The target is the addiction module toxin RelE, from Euryarchaeota.

Target sequence: MKSNNDSLTFRKVEEFEKELKKFKKKYRTLEDDLVRFEEVLKGLLPNTPPGTHRISRLGHTIKVPIYKATHFHCKCLNKGSRSGFRLIFAFLEDELGIVFIEIYHHNKKDIEDRERIFKYFKEKEFND

Starting binder sequence: NDEDIIEIDANNSIAEVARFLGKLMQELKKAKSEEEAEKIFKRFAKRVKNKKARKKLAKFARYYFSGDPEDRWFYFLFLIDGEPGVDVDALENQ

The two are predicted to dock like this:
């Protein structure tokens, strides 16, 4: 049987799409660079690429692993994996799905938008 | 667990190359010296069929300890796919 990661699906939340569109105006290879990152994930998950770490301390209502990639290669910057971009994504293991949540440059901010993570992945608490 | 190292040529997908490089990094984490790391690089380099890519992997092995190992990992990935800033044609010559 081939790797189950061959069936990985990739989705982007609306805010990520807007951020990607804005960055592509200056960093023309960025969409291709993202596709390359997707292929890297297919080869490595559930292990993570170098520089990709699970975000801790998101509270008990976030049940899926959320990752931050700090070593994202942007080909047009010619800096290898030290592009300065940060990429936030969820791995929905049961669905074999990746959801890209945020892309930002660390010169603009250091910490991911946790409210956005909660917006998309906070589970409601039920007393069943 | 058998550490079978797949052969890499111009027809492998980026996912397969990433898997190859992932195993290389796992082995390198176990290395206790530059000598051990160089032996690991040589063993993995023998599995890269493209002669140019194999020479470049061997060439970059010495940079492993002088730079960020994570940058080296992605650099090897682009060595197979086409290097940013330098035209590396390991996959482009097929």
């Amino acid at each position: 049987m081939k790797s189950n990661n061959d069936s990985l699906t990739f989705r982007k939340v609306e805010e990520f799409e807007k951020e990607l569109k804005k960055f592509k105006k200056k960093y023309r290879t960025l969409e291709d660079d993202l596709v390359r990152f997707e292929e890297v994930l297919k080869g490595l998950l559930p292990n993570t690429p170098p520089g990709t770490h699970r975000i801790s301390r998101l509270g008990h209502t976030i049940k899926v692993p959320i990752y931050k990639a700090t070593h994202f290669h942007c080909k047009c910057l010619n800096k290898g994996s030290r592009s300065g971009f940060r990429l936030i994504f969820a791995f929905l293991e049961d669905e074999l799905g990746i959801v890209f949540i945020e892309i930002y440059h660390h010169n603009k901010k250091d910490i991911e938008d946790r409210e956005r993570i909660f917006k998309y992945f906070k589970e409601k608490e039920f007393n069943d | 667990n058998d550490e079978d190292i797949i052969e890499i040529d111009a027809n492998n997908s980026i996912a397969e190359v990433a898997r190859f490089l992932g195993k290389l990094m796992q082995e390198l984490k176990k290395a206790k010296s530059e000598e051990e790391a160089e032996k690991i690089f040589k063993r993995f380099a023998k599995r890269v069929k493209n002669k140019k890519a194999r020479k470049k992997l061997a060439k970059f092995a010495r940079y492993y300890f002088s730079g960020d190992p994570e940058d080296r990992w992605f650099y090897f990935l682009f060595l197979i796919d086409g290097e940013p800033g330098v035209d590396v044609d390991a996959l482009e010559n097929q």

Structures and outcomes here are computed rather than measured, with each change in binding reflecting how a structure prediction model rates the variant's interface.

What happens when the binder's fourth helix changes from aspartate 71 to lysine, phenylalanine 74 to leucine, glycine 82 to glutamine and proline 84 to arginine? The variant ranks about the same, so the parent sequence stays. Asp71 had hydrogen-bonded to the target's Ser81 and formed a salt bridge with its Arg82, while Phe74 lay against its Pro50 and Ser81, and Pro84 against its His73. The binder shifts and no new residue makes a lasting contact, suggesting that those interactions are dispensable.

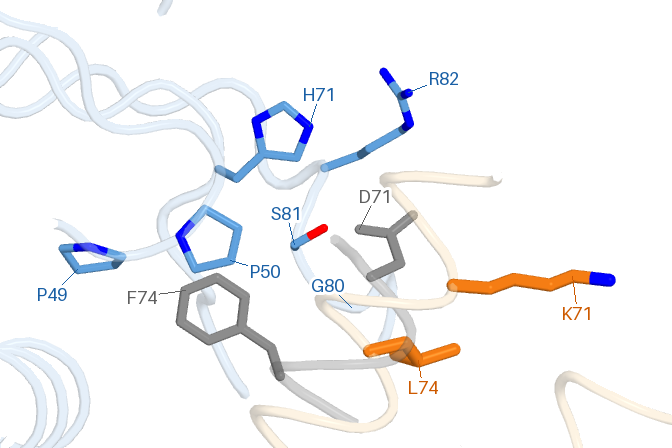
Binder replacements Phe74 to Leu and Asp71 to Lys near the target's Pro50, Ser81 and Arg82, with old side chains gray, new ones orange and target residues blue. Dashes in these pictures mark polar contacts in a single prediction; the text goes by what most predictions agree on, which may be fewer bonds.

How does the binder take alanine 18 to glutamate, aspartate 71 to leucine and proline 84 to asparagine? It is less likely to bind, by the model, which cannot place it reliably. Ala18, in the first helix, sits against the target's Val40 and Gly43, where a longer, charged side chain may not fit. Leu71 also cannot form the old salt bridge.

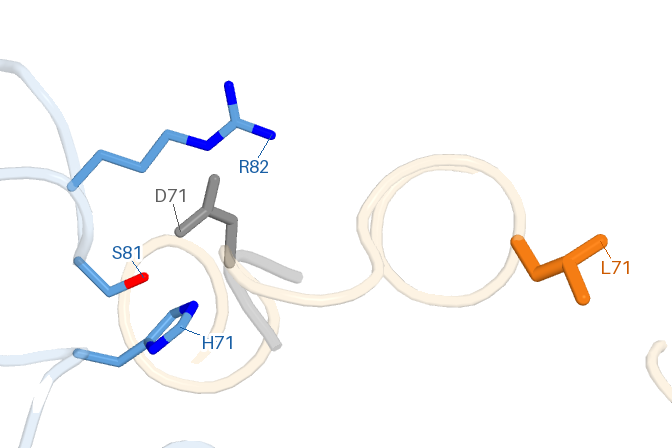
Asp71 to Leu, overlaid on the parent pose, near the target's His71, Ser81 and Arg82.

What about isoleucine 14 to methionine, alanine 15 to glutamine and aspartate 71 to tryptophan? This variant ranks lower, and its position is uncertain. Ile14 rests against the target's Glu39, and Ala15 grazes its Glu39, Lys42 and Gly43. Longer side chains could crowd that helix, though the bulky Trp71 may also contribute.

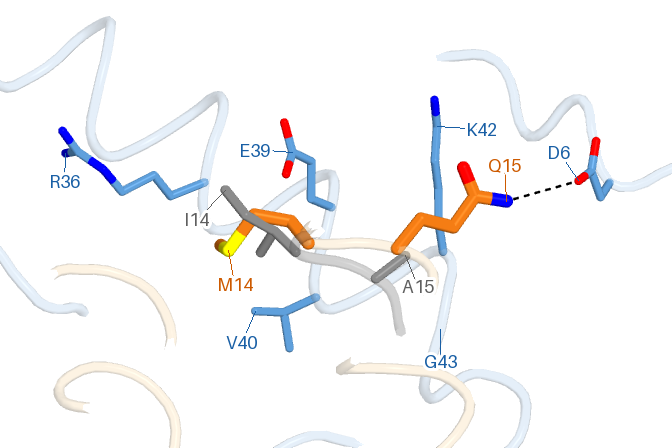
Ile14 to Met and Ala15 to Gln near the target's Glu39, Lys42 and Gly43.

Where do alanine 15 to proline, glutamine 26 to glutamate and proline 69 to methionine lead? The variant is predicted to bind more tightly and becomes the parent sequence. Pro15 settles against the target's Glu39 and Lys42, and Glu26 turns a glancing contact with its Asn47 into a hydrogen bond. Position 69 makes no lasting contact before or after. Elsewhere, Ile14 reaches the target's Val40, Trp73 meets its Pro49, and Asp71 hydrogen-bonds to its His71. Proline's compact ring and glutamate's ability to accept hydrogen bonds may both help, but their effects cannot be separated.

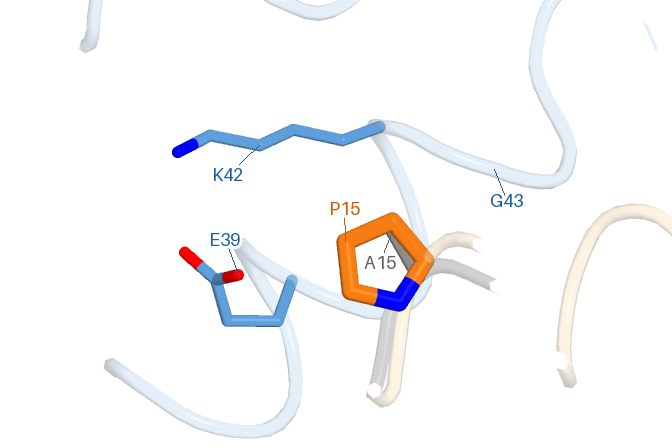
Ala15 to Pro beside the target's Glu39, Lys42 and Gly43.

What follows from proline 15 to alanine, glycine 22 to alanine, phenylalanine 74 to leucine and valine 86 to glutamate? The variant ranks far lower, with no dependable docking. It gives up the proline ring beside the target's Glu39 and Lys42, and adds a methyl group where Gly22 skims its Leu44, possibly a tight spot. In this parent sequence, Phe74 lies against the target's His73 and Val86 brushes its Asn78.

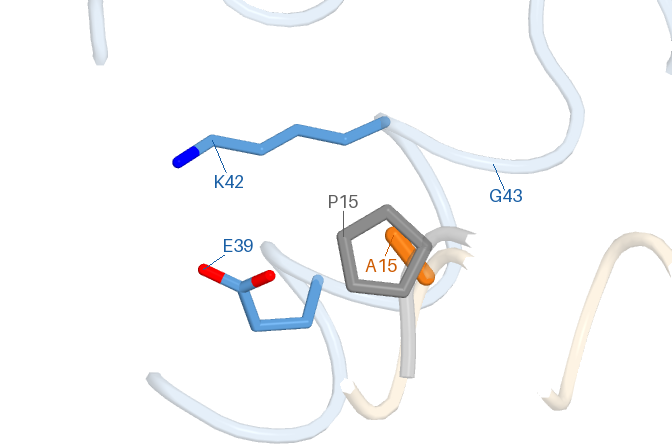
Pro15 to Ala near the target's Glu39, Lys42 and Gly43.

How do proline 15 to serine, aspartate 71 to lysine and phenylalanine 74 to aspartate compare? The ranking is essentially unchanged, and the parent sequence is kept. Ser15 touches the target's Lys42 but not its Glu39, and Lys71 loses the links to its His71 and Arg82. Asp74 trades contact with the target's His73 for hydrogen bonds to its Ser81, backbone included. As the binder shifts, Met69 gains contacts and Glu83 loses a salt bridge to the target's Arg36, so gains and losses may cancel.

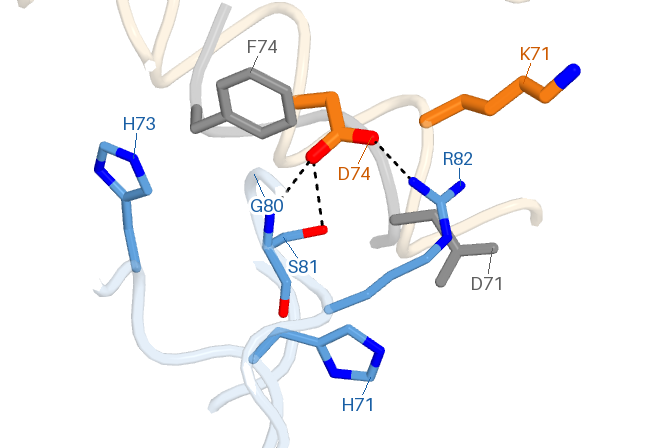
Phe74 to Asp and Asp71 to Lys near the target's His73, Ser81 and Arg82.

What comes of isoleucine 14 to tyrosine, proline 15 to asparagine, tryptophan 73 to tyrosine and leucine 77 to valine? Predicted binding is much weaker, and the model finds no convincing arrangement. Trp73 spans the target's Val40, Pro49 and Pro50, a nonpolar patch that a smaller ring may cover poorly. The other replacements disturb residues facing the target's Glu39, Val40 and Lys42.

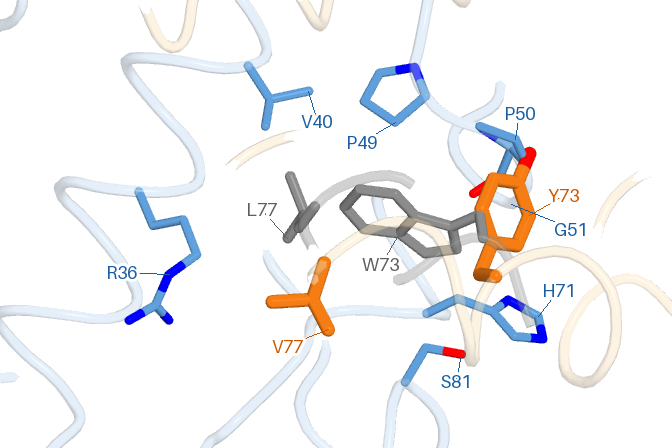
Trp73 to Tyr and Leu77 to Val, overlaid on the parent pose, near the target's Val40, Pro49 and Pro50.

And isoleucine 14 to valine, leucine 21 to proline and glutamate 83 to serine? The variant ranks far lower and has no settled position. Leu21 has no lasting target contact, but a proline in mid-helix could distort the binder's first helix. Valine also shortens the side chain facing the target's Glu39 and Val40, and serine cannot keep Glu83's salt bridges to its Arg36 and Lys75.

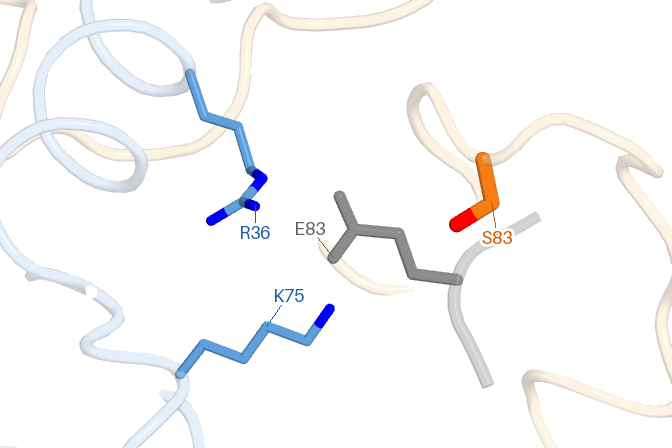
Glu83 to Ser, overlaid on the parent pose, near the target's Arg36 and Lys75.

What is the effect of proline 15 to tryptophan, alanine 18 to phenylalanine, leucine 77 to tyrosine and aspartate 81 to tyrosine? The model rates binding as much less likely and cannot dock the variant reliably. Pro15 and Ala18 lie close against the target's helix between Glu39 and Leu44, so large rings there could hold the helices apart. Leu77 only grazed the target's Val40, and Asp81 had no lasting contact.

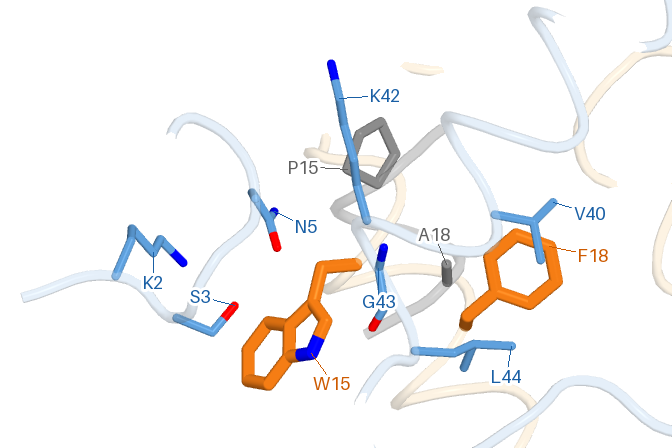
Pro15 to Trp and Ala18 to Phe near the target's Val40, Lys42, Gly43 and Leu44.

How do glycine 22 to aspartate, phenylalanine 74 to serine and leucine 91 to valine fare? They rank far lower, leaving the placement unresolved. Asp22 puts a charge beside the target's nonpolar Leu44, a plausible cost. Serine removes the ring against its His73, although aspartate there was tolerated in another combination. Leu91 only brushed the target's Asn78 and Gly80.

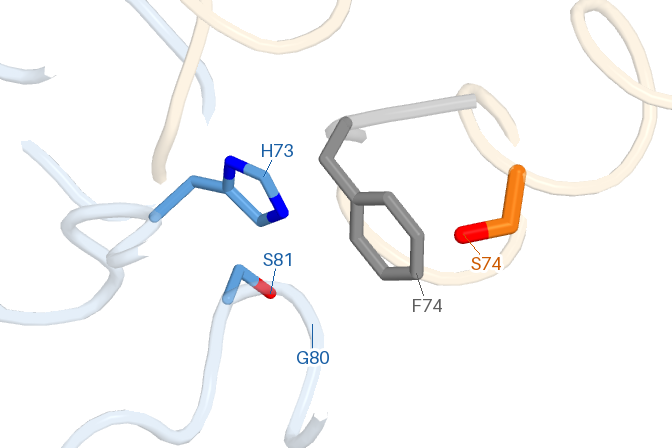
Phe74 to Ser, overlaid on the parent pose, near the target's His73, Gly80 and Ser81.

What do methionine 69 to histidine, leucine 77 to arginine and leucine 91 to tyrosine do? The variant is predicted to bind more weakly, in no clear orientation. None of the old residues had more than a light contact, so lost contacts explain little. Arg77 may be poorly suited to the target's nonpolar Val40 and positively charged Arg36 nearby.

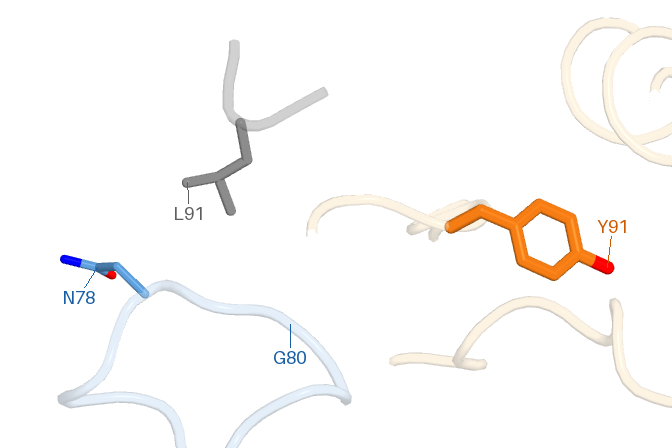
Leu91 to Tyr, overlaid on the parent pose, near the target's Asn78 and Gly80.

How does the model judge arginine 19 to lysine, leucine 21 to valine and phenylalanine 74 to tyrosine? It ranks the variant lower and is unsure where it sits. Lysine keeps the charge but lacks the flat tip of Arg19, which lies against the target's Gly43. Tyrosine adds a hydroxyl to the ring that met its His73, and valine is less helix-friendly than leucine. No single cause stands out.

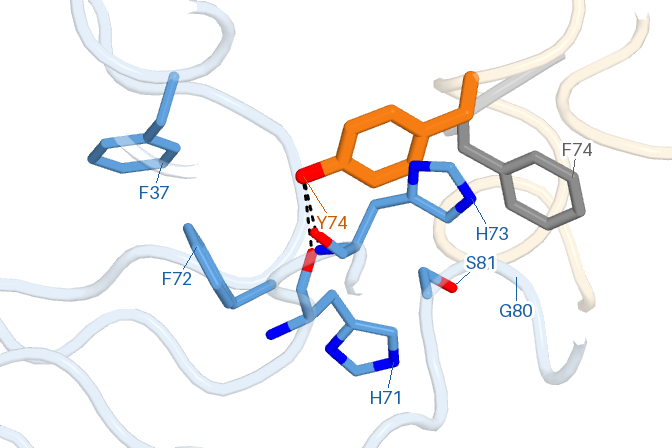
Phe74 to Tyr near the target's His71, His73 and Ser81.

What about glycine 22 to serine, glutamate 26 to methionine and phenylalanine 74 to leucine? Binding becomes far less likely, by the model, and no reliable complex emerges. Methionine is a poor substitute for Glu26 in hydrogen bonding to the target's Asn47, and leucine replaces the ring by its His73. This is also another sharp drop that comes with a side chain at position 22, hinting at limited room by the target's Leu44.

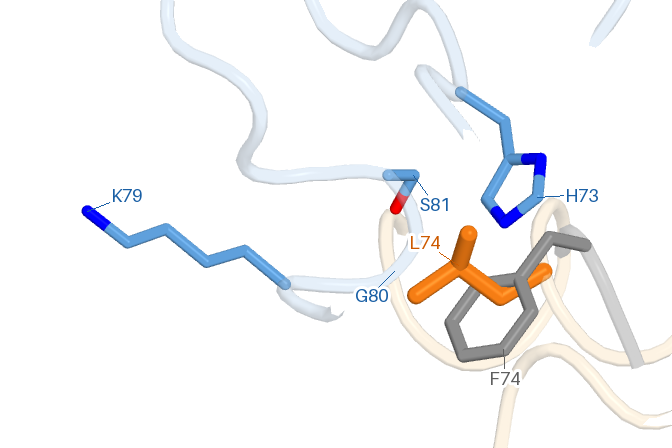
Phe74 to Leu, overlaid on the parent pose, near the target's His73, Gly80 and Ser81.

Where do isoleucine 14 to tyrosine, glutamate 26 to lysine and aspartate 81 to asparagine leave the binder? It ranks far lower, without a trustworthy placement. Tyrosine may be too bulky against the target's Glu39 and Val40, and lysine cannot accept a hydrogen bond from its Asn47. Asp81 has no lasting contact to lose in this parent sequence.

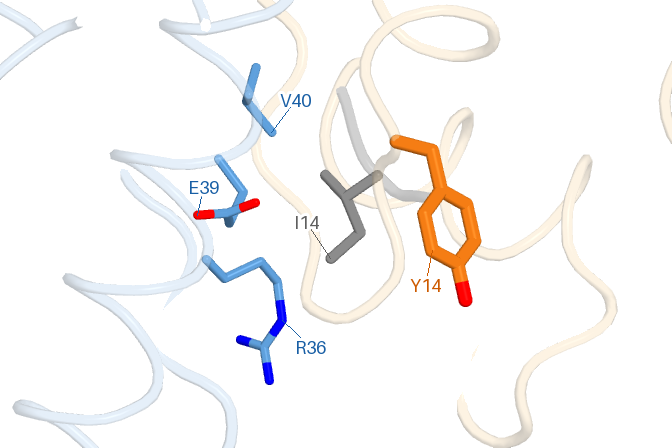
Ile14 to Tyr, overlaid on the parent pose, near the target's Arg36, Glu39 and Val40.

What results from arginine 19 to serine, glutamate 26 to glutamine, lysine 29 to tyrosine and tryptophan 73 to serine? The prediction is for much weaker binding, with the docking in doubt. The serines strip away surface that covered the target's Gly43 and its Val40, Pro49 and Pro50, probably the main cost. Gln26 restores a residue that only grazed the target's Asn47, and Lys29 had no lasting contact.

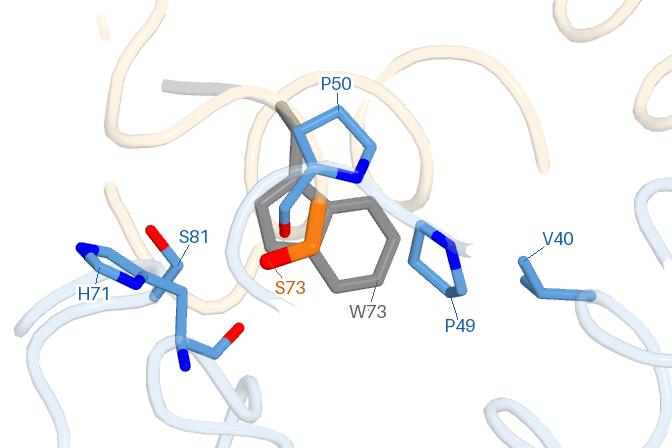
Trp73 to Ser, overlaid on the parent pose, near the target's Val40, Pro49 and Pro50.

What happens with arginine 72 to alanine, phenylalanine 74 to leucine and valine 86 to glutamate? The variant ranks far higher and takes over as the parent sequence. The binder shifts, and Ala72 rests against the target's Pro50, where arginine had no lasting contact. Leu74 meets the target's Gly80 instead of its His73, and Glu86 loses valine's light touch on its Asn78. Met25, Glu26 and Tyr64 gain packing against the target's Leu44, Asn47 and Pro50, respectively, while Asp71 loses its hydrogen bond and salt bridge.

Trimming a long, charged side chain may let the binder close around the target's Pro50. However, Leu74 and Glu86 appeared earlier in a much lower-ranked variant that also changed positions 15 and 22, so Ala72 is not tested alone.

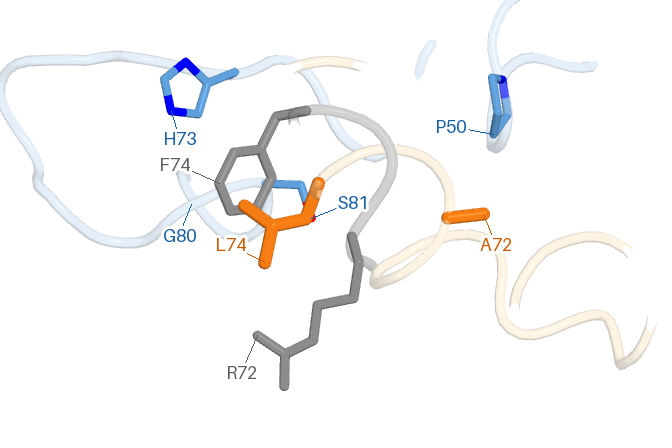
Phe74 to Leu and Arg72 to Ala near the target's Pro50, His73 and Gly80.

How do isoleucine 14 to glutamate, alanine 18 to glutamate and leucine 74 to valine play out? The variant is far less likely to bind, by the model, which finds no definite position for it. Both glutamates replace nonpolar contacts with the target's Val40, and Glu14 may be repelled by its Glu39. Valine also shortens the side chain that reached its Gly80.

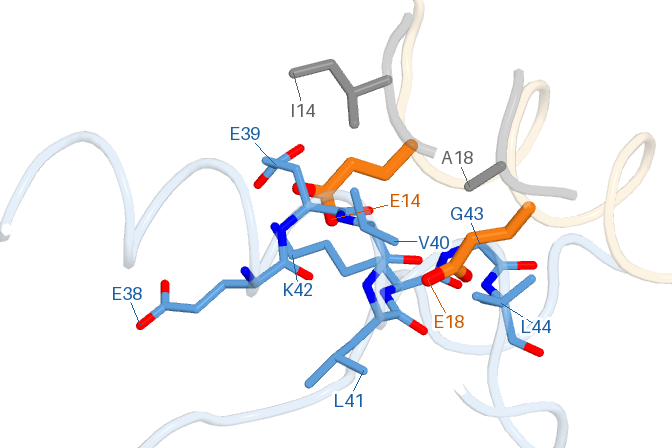
Ala18 to Glu and Ile14 to Glu, overlaid on the parent pose, near the target's Glu39, Val40 and Gly43.

What about alanine 18 to glycine, arginine 19 to lysine and alanine 72 to leucine? Predicted binding weakens sharply, and the placement is unreliable. Glycine removes the methyl group against the target's Val40 and Gly43 and may loosen the binder's helix. Lysine again alters the contact with the target's Gly43, while leucine could overfill the space by its Pro50.

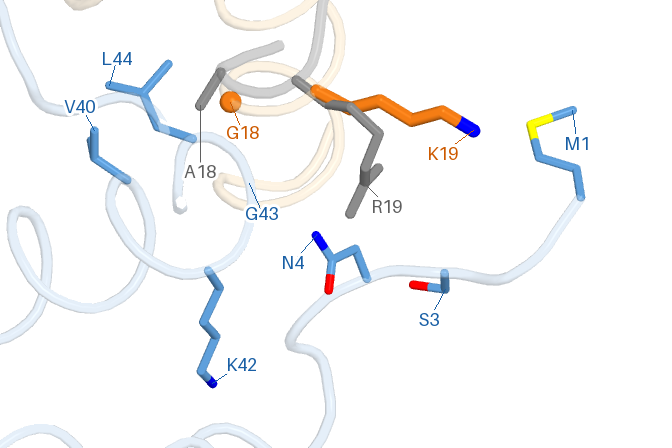
Arg19 to Lys and Ala18 to Gly, overlaid on the parent pose, near the target's Val40, Gly43 and Leu44.

What comes of phenylalanine 65 to arginine, leucine 79 to phenylalanine, glycine 82 to glutamine and glutamate 83 to valine? The variant ranks higher and becomes the parent sequence. None of these positions, in the binder's third and fourth helices, has a lasting target contact before or after. Leu77 gains contact with the target's Arg36, and Met25 loses contact with its Pro50. The effect may be indirect, through the binder's own fold, as the contacts do not explain it.

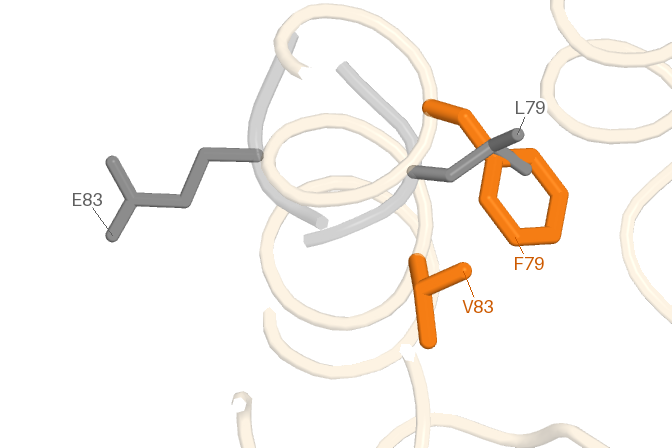
Glu83 to Val and Leu79 to Phe, with the old binder overlaid on the new pose and no target residue close enough to draw.

That variant is the best overall, ranking far above the starting design with a confidently predicted interface.

Final binder sequence: NDEDIIEIDANNSIPEVARFLGKLMEELKKAKSEEEAEKIFKRFAKRVKNKKARKKLAKFARYYRSGDMEDAWLYFLFFIDQVPGEDVDALENQ

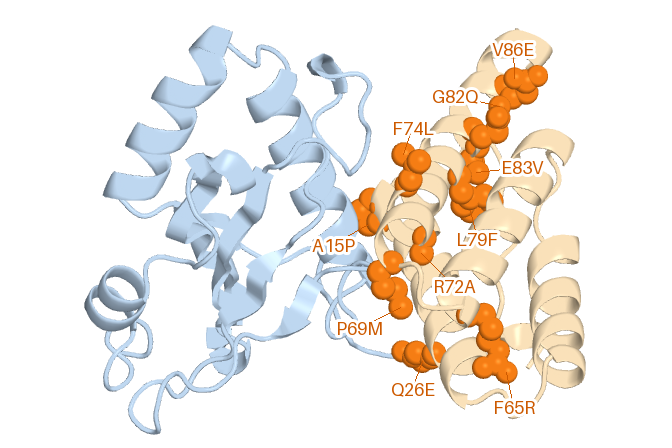
The final complex, with the target pale blue, the binder pale orange and side chains that differ from the start as orange spheres.

The predictions favor a binder that covers the target's nonpolar patch of Val40, Leu44, Pro49 and Pro50. Binder Trp73 is central, also reaching the target's Phe37 and hydrogen-bonding to the backbone of its His71. Around it, the aromatic Tyr64 and Phe76, the flexible Met69 and the small Ala72 gather on the target's Pro50.

Along the target's helix, the model prefers compact, nonpolar Ile14, Pro15 and Ala18, with Arg19 over the target's Gly43, Met25 against its Leu44 and glycine kept at binder position 22. At the edges, Glu26 accepts a hydrogen bond from the target's Asn47, Glu70 lies against its His71 and Arg82, and Leu77 and the negatively charged Asp81 meet its Arg36. Binder positions 71 and 74 appear more forgiving.

The predictions argue against bulk or negative charge at binder positions 14 and 18, any side chain at 22, a smaller residue at 73 and proline in the middle of the first helix. Since replacements always came in groups, these preferences are inferences from combinations.